Shaping a nanobody against a Hymenobacter aminopeptidase

A helical tyrosine lay at the heart of the target site, with side chains from both CDR1 and CDR2 of the starting nanobody gathered around it. The target was an M1 family aminopeptidase from Hymenobacter, possibly a single domain of it.

Target sequence: MTHKWWSSGSFNDYNDWLNEAFAVYSSLLYIRSAGDTATYNRVLAKHTAAAAGAPALIGFQKEKYDYPTYRRVVYSKGTVVLAALHQRLGNEKFLTLLAATAAQKTATTEAFLALVEQTTGAENRAWLLALLKH

Starting nanobody: QVQLQESGGGLVQAGGSLRLSCAVSGSIFSIDIIGWYRQAPGKQREFVASIISDGRTFYRDSVKGRFTISRDNAKNTVYLQMNSLKPEDTAVYYCNAERILDPYGLDSEQYWGQGTQVTVSS

A model of the two together, with the target as the first chain:
Amino acid sequence: MTHKWWSSGSFNDYNDWLNEAFAVYSSLLYIRSAGDTATYNRVLAKHTAAAAGAPALIGFQKEKYDYPTYRRVVYSKGTVVLAALHQRLGNEKFLTLLAATAAQKTATTEAFLALVEQTTGAENRAWLLALLKH
Amino acid sequence: QVQLQESGGGLVQAGGSLRLSCAVSGSIFSIDIIGWYRQAPGKQREFVASIISDGRTFYRDSVKGRFTISRDNAKNTVYLQMNSLKPEDTAVYYCNAERILDPYGLDSEQYWGQGTQVTVSS
């Protein structure tokens, strides 16, 4: 289901987080909307733990790491970033951003940052950029 | 239970080629990631290449362009074609398989082969 919406990013570099992390987080949002907040919290906590100490998402060079480390960055760290952005923006702005991201078939992290700026302002873009470089 | 059997190792001159095979017992469709690691004497085991179930491939920088990983689902086998071999490629090569156990990709089971020796002479 969510992979049908999230397949516009490159599968061969860190822009794959636009596919994989977006799919994971969208699935978590669906689970929470269905009333299963406990599963949402548990899975997010596991991704947070997996992301701890992982390389920065922007500039991640998959050829320097194995696939499990790629997964910690592209799936787990990306999910944690989306959760943090959601908390920062609030539900209405975040869901609007998510819908716009899918509708534009956003394919690069730079294009996503530009969309965040266009829809939520430069201060949110700058905050998100700093987080993606961390 | 998944078992992995490597083959195709041997002695080769620098600049030469070898093709490693990893035969998977049971169904390769139950495996999400299959790849190769290598370990030279006195060094830590290092990643070489992997292929995931959707066909995407991953390569260590030092082998990209020289090595090609592929899978043959009908034969339950993964291959590592190694071209332009260098003395620094000398190592025991291990097949590794990973099965993802949860829908969020957070828990997995790993399997290792016994290894096959690759020796590249100058």

Residues are numbered sequentially along each chain, not by an antibody scheme, which makes that tyrosine Tyr67. Nearby, the binder's framework met a target loop at Tyr65 and Asp66, while CDR3 reached helical residues including Ile31, Val43 and Arg71. Every complex described here was modeled, and every outcome was a prediction from those models rather than a measurement. Each step applied one or more substitutions to the incumbent, the best design so far, and was judged against it.

Step 1. F58L replaced a CDR2 phenylalanine that rested against target Lys62, Tyr67 and Tyr70. The predicted effect was strongly negative, and the starting design remained the incumbent. The variant could not be placed reliably on the target, so its contacts were unknown. Leucine is also hydrophobic, but it probably could not match a flat ring's fit among two tyrosines and a lysine.

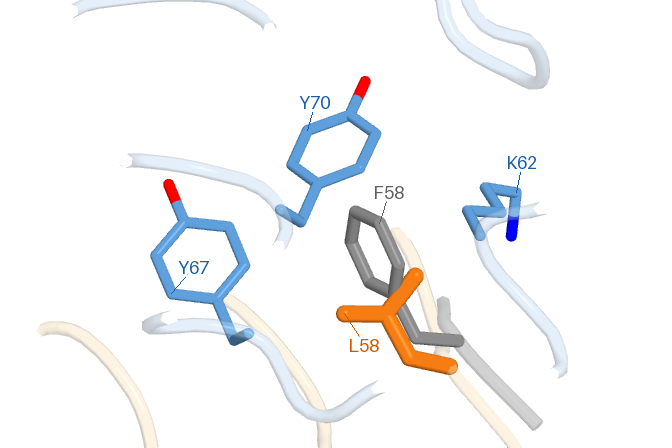
F58L is shown with the old side chain in gray, the new one in orange, and target Lys62, Tyr67 and Tyr70 in blue. Throughout, dashed lines are the polar contacts of just the one model drawn; the text follows the consensus of the predictions, so the two can differ.

Step 2. G105L added a side chain in CDR3, where the glycine backbone formed a hydrogen bond to target Arg71. This had a negative predicted effect and was dropped. No dependable binding geometry emerged. Glycine permits backbone angles that other residues resist, so leucine may have strained or crowded the loop.

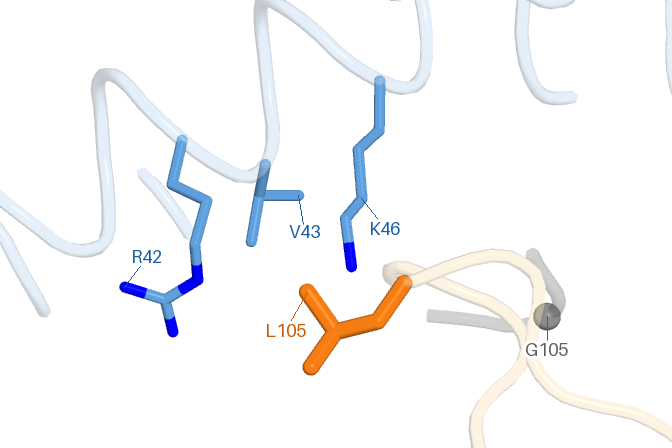
G105L is overlaid on the earlier design's pose, beside target Arg42, Val43 and Lys46.

Step 3. I52T, Y104F and G105L came together. In the incumbent, CDR2 Ile52 touched target Tyr67, CDR3 Tyr104 lay against target Ile31 and Val43, and Gly105 bonded to target Arg71. The predicted effect was negative, and none was kept. The modeled complex was too uncertain to interpret. G105L had been unfavorable alone, so the result said little about its companions.

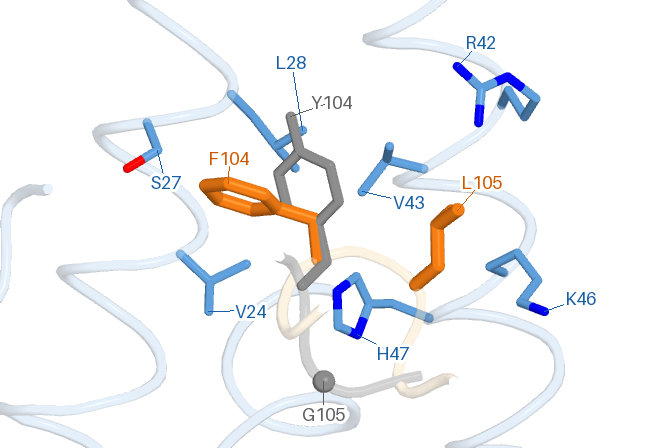
Y104F and G105L appear with target residues including Leu28, Val43 and Lys46.

Step 4. R56F, T57P and F58L rewrote a stretch of CDR2. Arg56 had contacted target Phe11 and formed salt bridges with Asp16 and Glu20, the Thr57 backbone had bonded to target Lys62, and Phe58 had met that lysine and the two tyrosines. A large negative effect was predicted, leaving the incumbent in place. No trustworthy pose was found. Lost charge pairing, proline's backbone restrictions and the already unfavorable F58L could each have contributed.

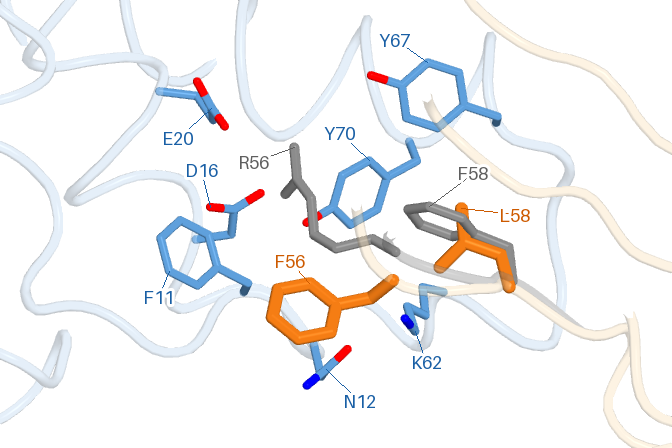
R56F and F58L are overlaid on the earlier pose, near target Phe11, Asp16, Glu20, Tyr67 and Tyr70.

Step 5. I52T and Y104F were combined with E98S in CDR3. Ile52 had touched target Tyr67, Tyr104 had met target Ile31 and Val43, and Glu98 had formed a salt bridge with target Arg71. The set was discarded after a strongly negative prediction. Its placement on the target was unresolved. Removing the salt bridge was a plausible cause, although E98S was not isolated.

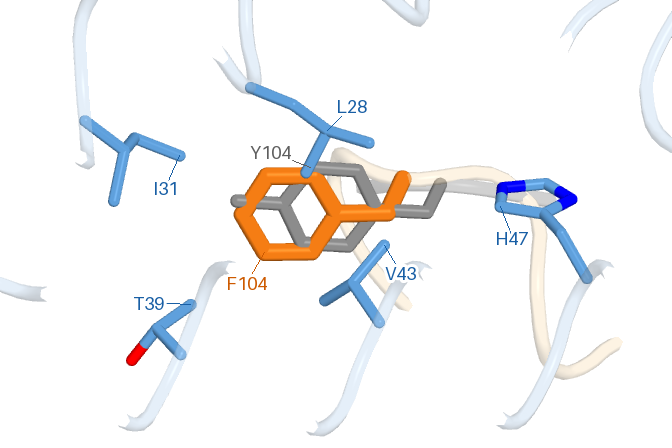
Y104F is shown among target Leu28, Ile31, Thr39, Val43 and His47.

Step 6. Y59I, Y104W and S108G altered two loops. CDR2 Tyr59 had only grazed target Glu63, Tyr104 had rested on target Ile31 and Val43, and CDR3 Ser108 had made no lasting contact. The predicted effect was positive, and this variant became the incumbent. Trp104 lay against target Leu28, Ile31, Thr39 and Val43 and formed a hydrogen bond to Ser27, while the binder's Ile59 and Gly108 stayed peripheral. The larger indole ring, offering both nonpolar surface and a hydrogen bond donor, seemed to suit this patch, but the gain could be assigned only to the three substitutions together.

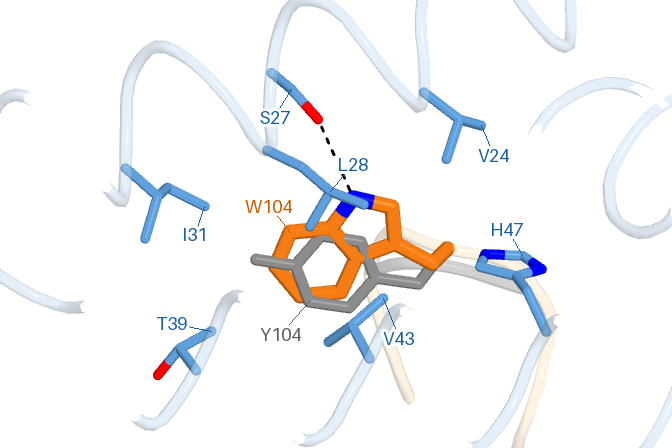
Y104W is shown with target residues including Ser27, Leu28, Ile31, Thr39 and Val43.

Step 7. I33N placed a polar amide in CDR1, where isoleucine had leaned on target Tyr67. The predicted effect was strongly positive, and the substitution joined the incumbent. Asn33 still touched that tyrosine, and the binder's Ile100 in CDR3 now lay against target Arg71. Removing a bulky, beta-branched side chain may have let CDR3 settle closer, a reminder to look for consequences beyond the substituted position.

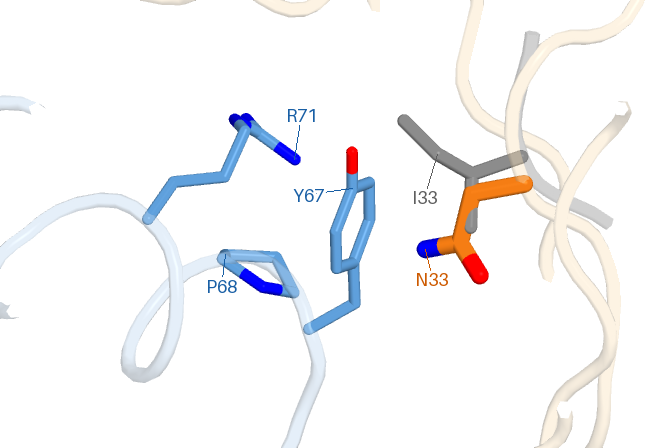
I33N appears beside target Tyr67, Pro68 and Arg71.

Step 8. G105E introduced an acid at the glycine whose backbone bonded to target Arg71. The prediction was sharply negative, so glycine stayed. Glu105 formed salt bridges with target Arg42 and Lys46 and touched Val43, and the binder's Trp104 gained a backbone hydrogen bond to target His47. However, the glycine's bond was gone, Trp104 lost its bond to target Ser27, and binder Arg56 left target Phe11. As with leucine, a side chain here probably disturbed the loop, and attractive charge pairs did not compensate.

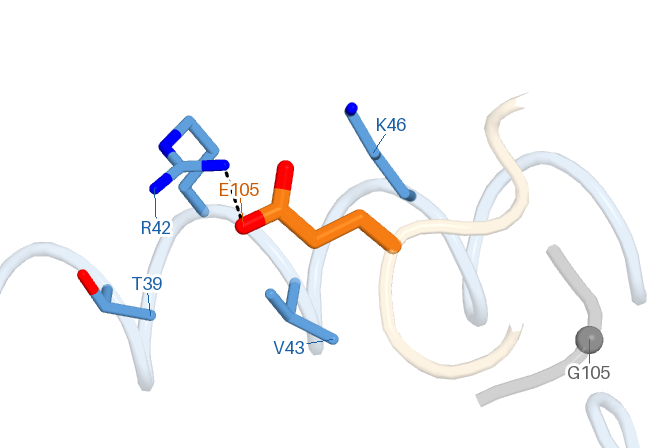
G105E is shown near target Arg42, Val43 and Lys46, with the old binder overlaid on the new pose.

Step 9. I52M exchanged the branched side chain beside target Tyr67 for a longer, more flexible one. Its predicted effect was negative, and isoleucine was retained. Met52 touched the same tyrosine, so the contacts did not explain the difference.

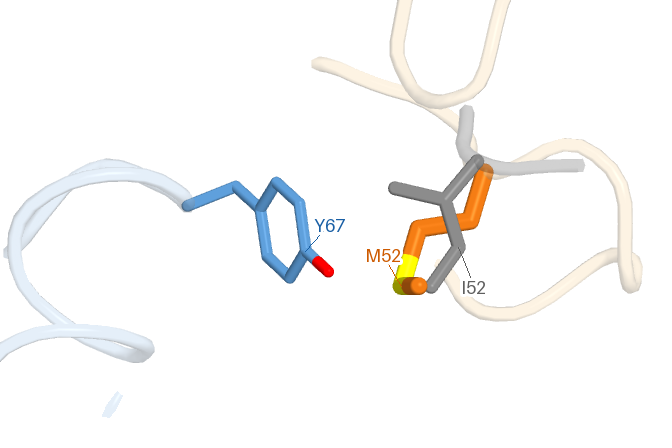
I52M is shown next to target Tyr67.

Step 10. S50T added a methyl group to a CDR2 serine that only brushed target Tyr67. A negative effect was predicted, and the incumbent stood. Thr50 made fuller contact with the tyrosine, but the backbone hydrogen bond between binder Thr57 and target Lys62 disappeared. The extra bulk may have nudged CDR2 out of position.

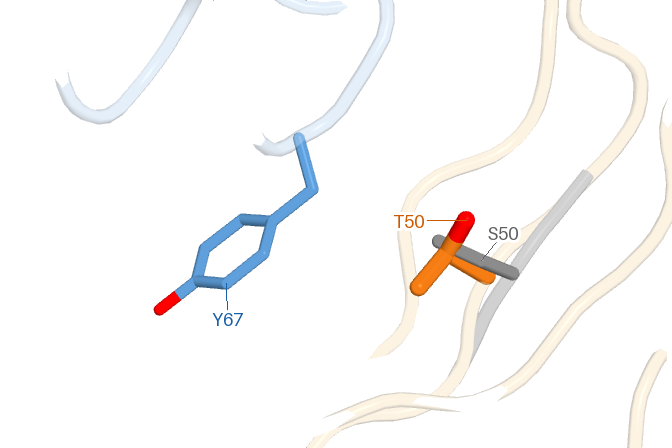
S50T appears alongside target Tyr67.

Step 11. I59Y and W104Y restored two starting residues, accompanied by Q110D in CDR3. Ile59 and Gln110 had lightly touched target Glu63 and Pro68, respectively. Trp104 had bonded to target Ser27 and covered the surrounding patch, now including Val24. The predicted effect was strongly negative, and all three were rejected. Tyr104 reached only target Leu28, Ile31 and Val43, while binder Tyr59 remained marginal and Asp110 had no stable partner. Binder Arg56 also lost its packing with target Phe11, and Gly105 its bond to target Arg71. The smaller ring was a likely contributor, though not an isolated one.

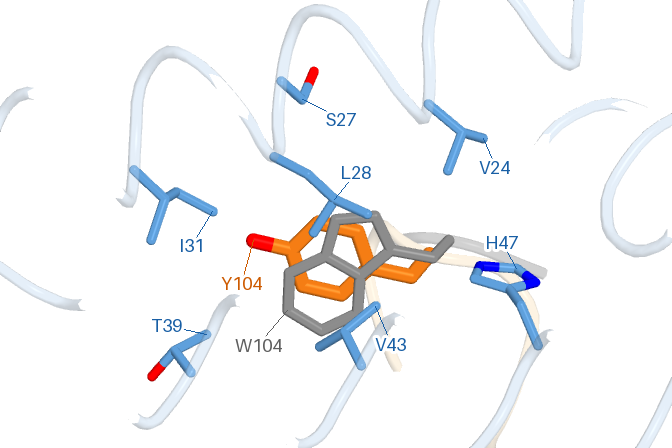
W104Y is shown with target residues including Val24, Ser27, Leu28, Ile31 and Val43.

Step 12. F58E put a carboxylate in place of the ring nestled against target Lys62, Tyr67 and Tyr70. The predicted effect was roughly neutral, and the incumbent was kept. The binder adopted a different pose, in which Glu58 touched target Ser10 and Phe11 and formed hydrogen bonds to Ser10, Asn12 and the Phe11 backbone. The result therefore appeared to reflect another way of docking, and did not show that glutamate could fill the ring's original place.

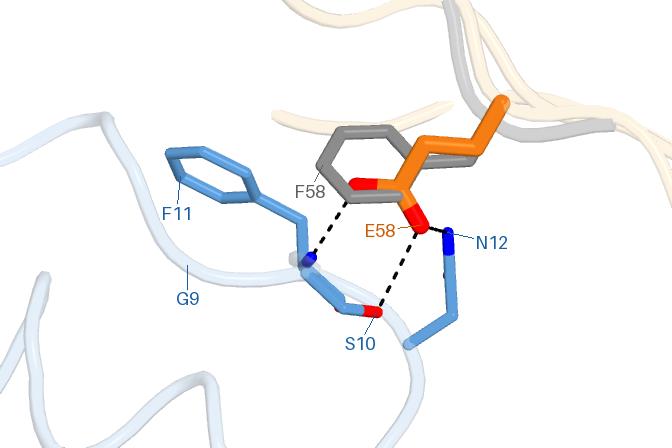
F58E is shown near target Ser10, Phe11 and Asn12, with the old binder overlaid on the new pose.

Step 13. I34V, I59Y and W104Y were applied together. CDR1 Ile34 had no persistent target contact, Ile59 skimmed target Glu63, and Trp104 filled the patch around target Ser27. The predicted effect proved strongly negative, and nothing was carried forward. Val34 and Tyr59 gained no partners, while Tyr104 lacked the tryptophan's contacts with target Val24, Ser27 and Thr39. This strengthened the case for tryptophan, although position 59 had again changed with it.

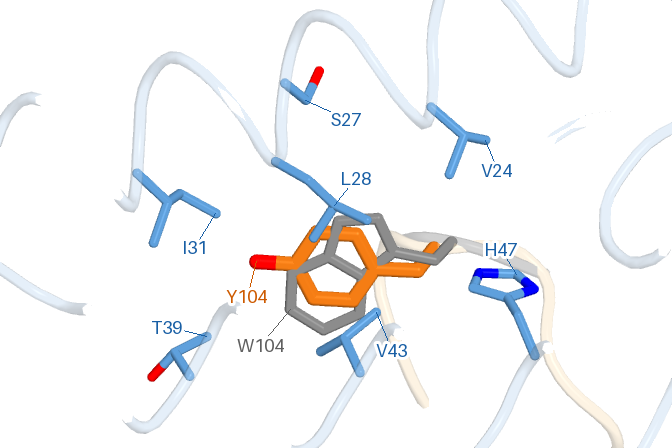
W104Y appears among target Val24, Ser27, Leu28, Ile31, Thr39, Val43 and His47.

Step 14. I52Y introduced an aromatic ring where isoleucine met target Tyr67. With a large negative predicted effect, it did not displace the incumbent. Tyr52 kept the contact and added a hydrogen bond to the same tyrosine, so the contacts alone gave no explanation. Taken with methionine, it suggested that longer side chains fitted poorly here.

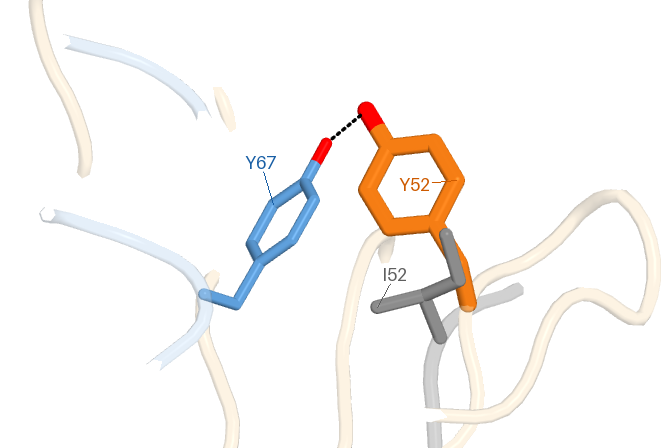
I52Y is shown beside target Tyr67.

Step 15. F58L, E98T and D107Q changed the ring that met target Lys62, Tyr67 and Tyr70, along with two CDR3 acids paired with target Arg71 and Lys46, respectively. The prediction was heavily negative, and the incumbent held. In a shifted pose, both salt bridges vanished, and Thr98 touched target Tyr67 while Leu58 no longer did. In the binder's framework, Tyr37 lost its hydrogen bond to target Asp66, and Phe47 moved from target Tyr65 and Asp66 to Glu63. Removing several anchors at once probably let the binder slide.

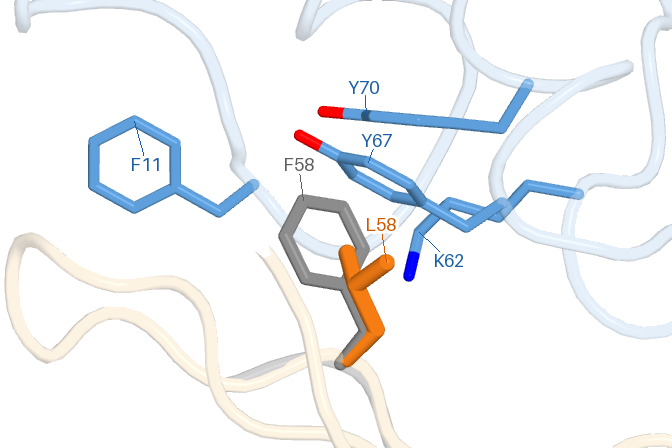
F58L is shown with target Phe11, Lys62, Tyr67 and Tyr70, the old binder overlaid on the new pose.

Step 16. N33I, T57Y and F58Y altered the asparagine against target Tyr67, the threonine whose backbone bonded to target Lys62, and the ring beside target Lys62, Tyr67 and Tyr70. The predicted effect was strongly negative, and the set was dropped. The model offered no reliable arrangement of the two proteins. Undoing the favorable I33N may have been enough, so neither new tyrosine could be judged separately.

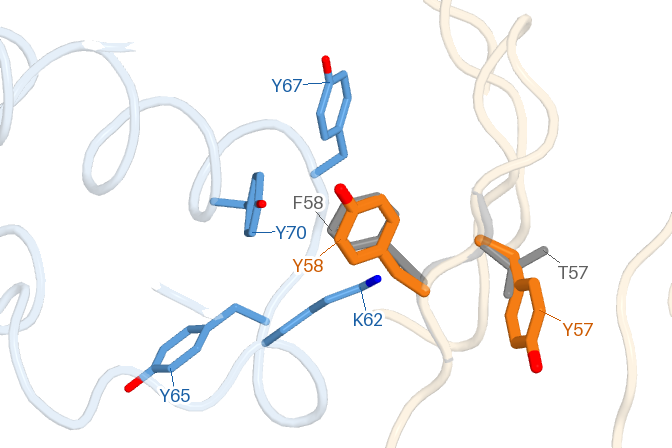
F58Y and T57Y are overlaid on the earlier pose, near target Lys62, Tyr65, Tyr67 and Tyr70.

The best design overall was the incumbent from step 7, carrying I33N, Y59I, Y104W and S108G. Its predicted effect relative to the start was strongly positive, and its interface was modeled with confidence.

Final nanobody: QVQLQESGGGLVQAGGSLRLSCAVSGSIFSIDNIGWYRQAPGKQREFVASIISDGRTFIRDSVKGRFTISRDNAKNTVYLQMNSLKPEDTAVYYCNAERILDPWGLDGEQYWGQGTQVTVSS

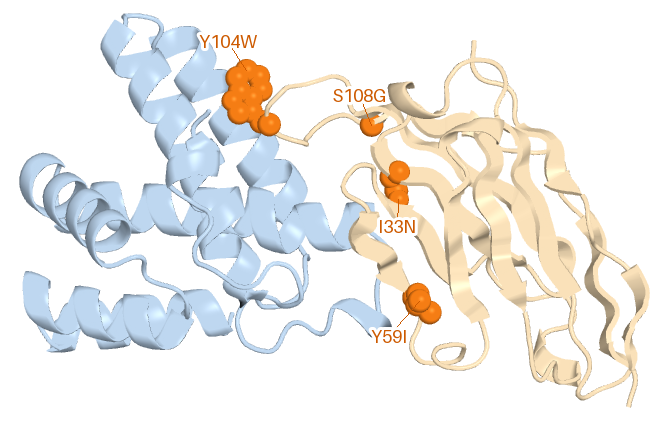
The whole final complex is shown with the target in pale blue, the binder in pale orange, and side chains that differ from the start as orange spheres.

Around target Tyr67, the predictions favored compact binder side chains: asparagine at 33, serine at 50 and isoleucine at 52. In this pose they also favored phenylalanine at 58, against target Lys62, Tyr67 and Tyr70. In CDR3 they favored glycine at 105 and designs with tryptophan at 104, which covered the largely nonpolar helical patch and bonded to target Ser27, although it was always accompanied by isoleucine at 59.

The favored design also matched the target's charges, pairing binder Arg56 with target Asp16 and Glu20, and binder Asp61, Glu98 and Asp107 with target Lys64, Arg71 and Lys46, respectively. Its framework aromatics Tyr37 and Phe47 held the target loop around Asp66. None of these positions was tested alone. The predictions argued against extra bulk at 50 or 52, leucine at 58, and leucine or glutamate at 105. They favored preserving the fit of the whole interface, since a new salt bridge or hydrogen bond could still come with weaker predicted binding.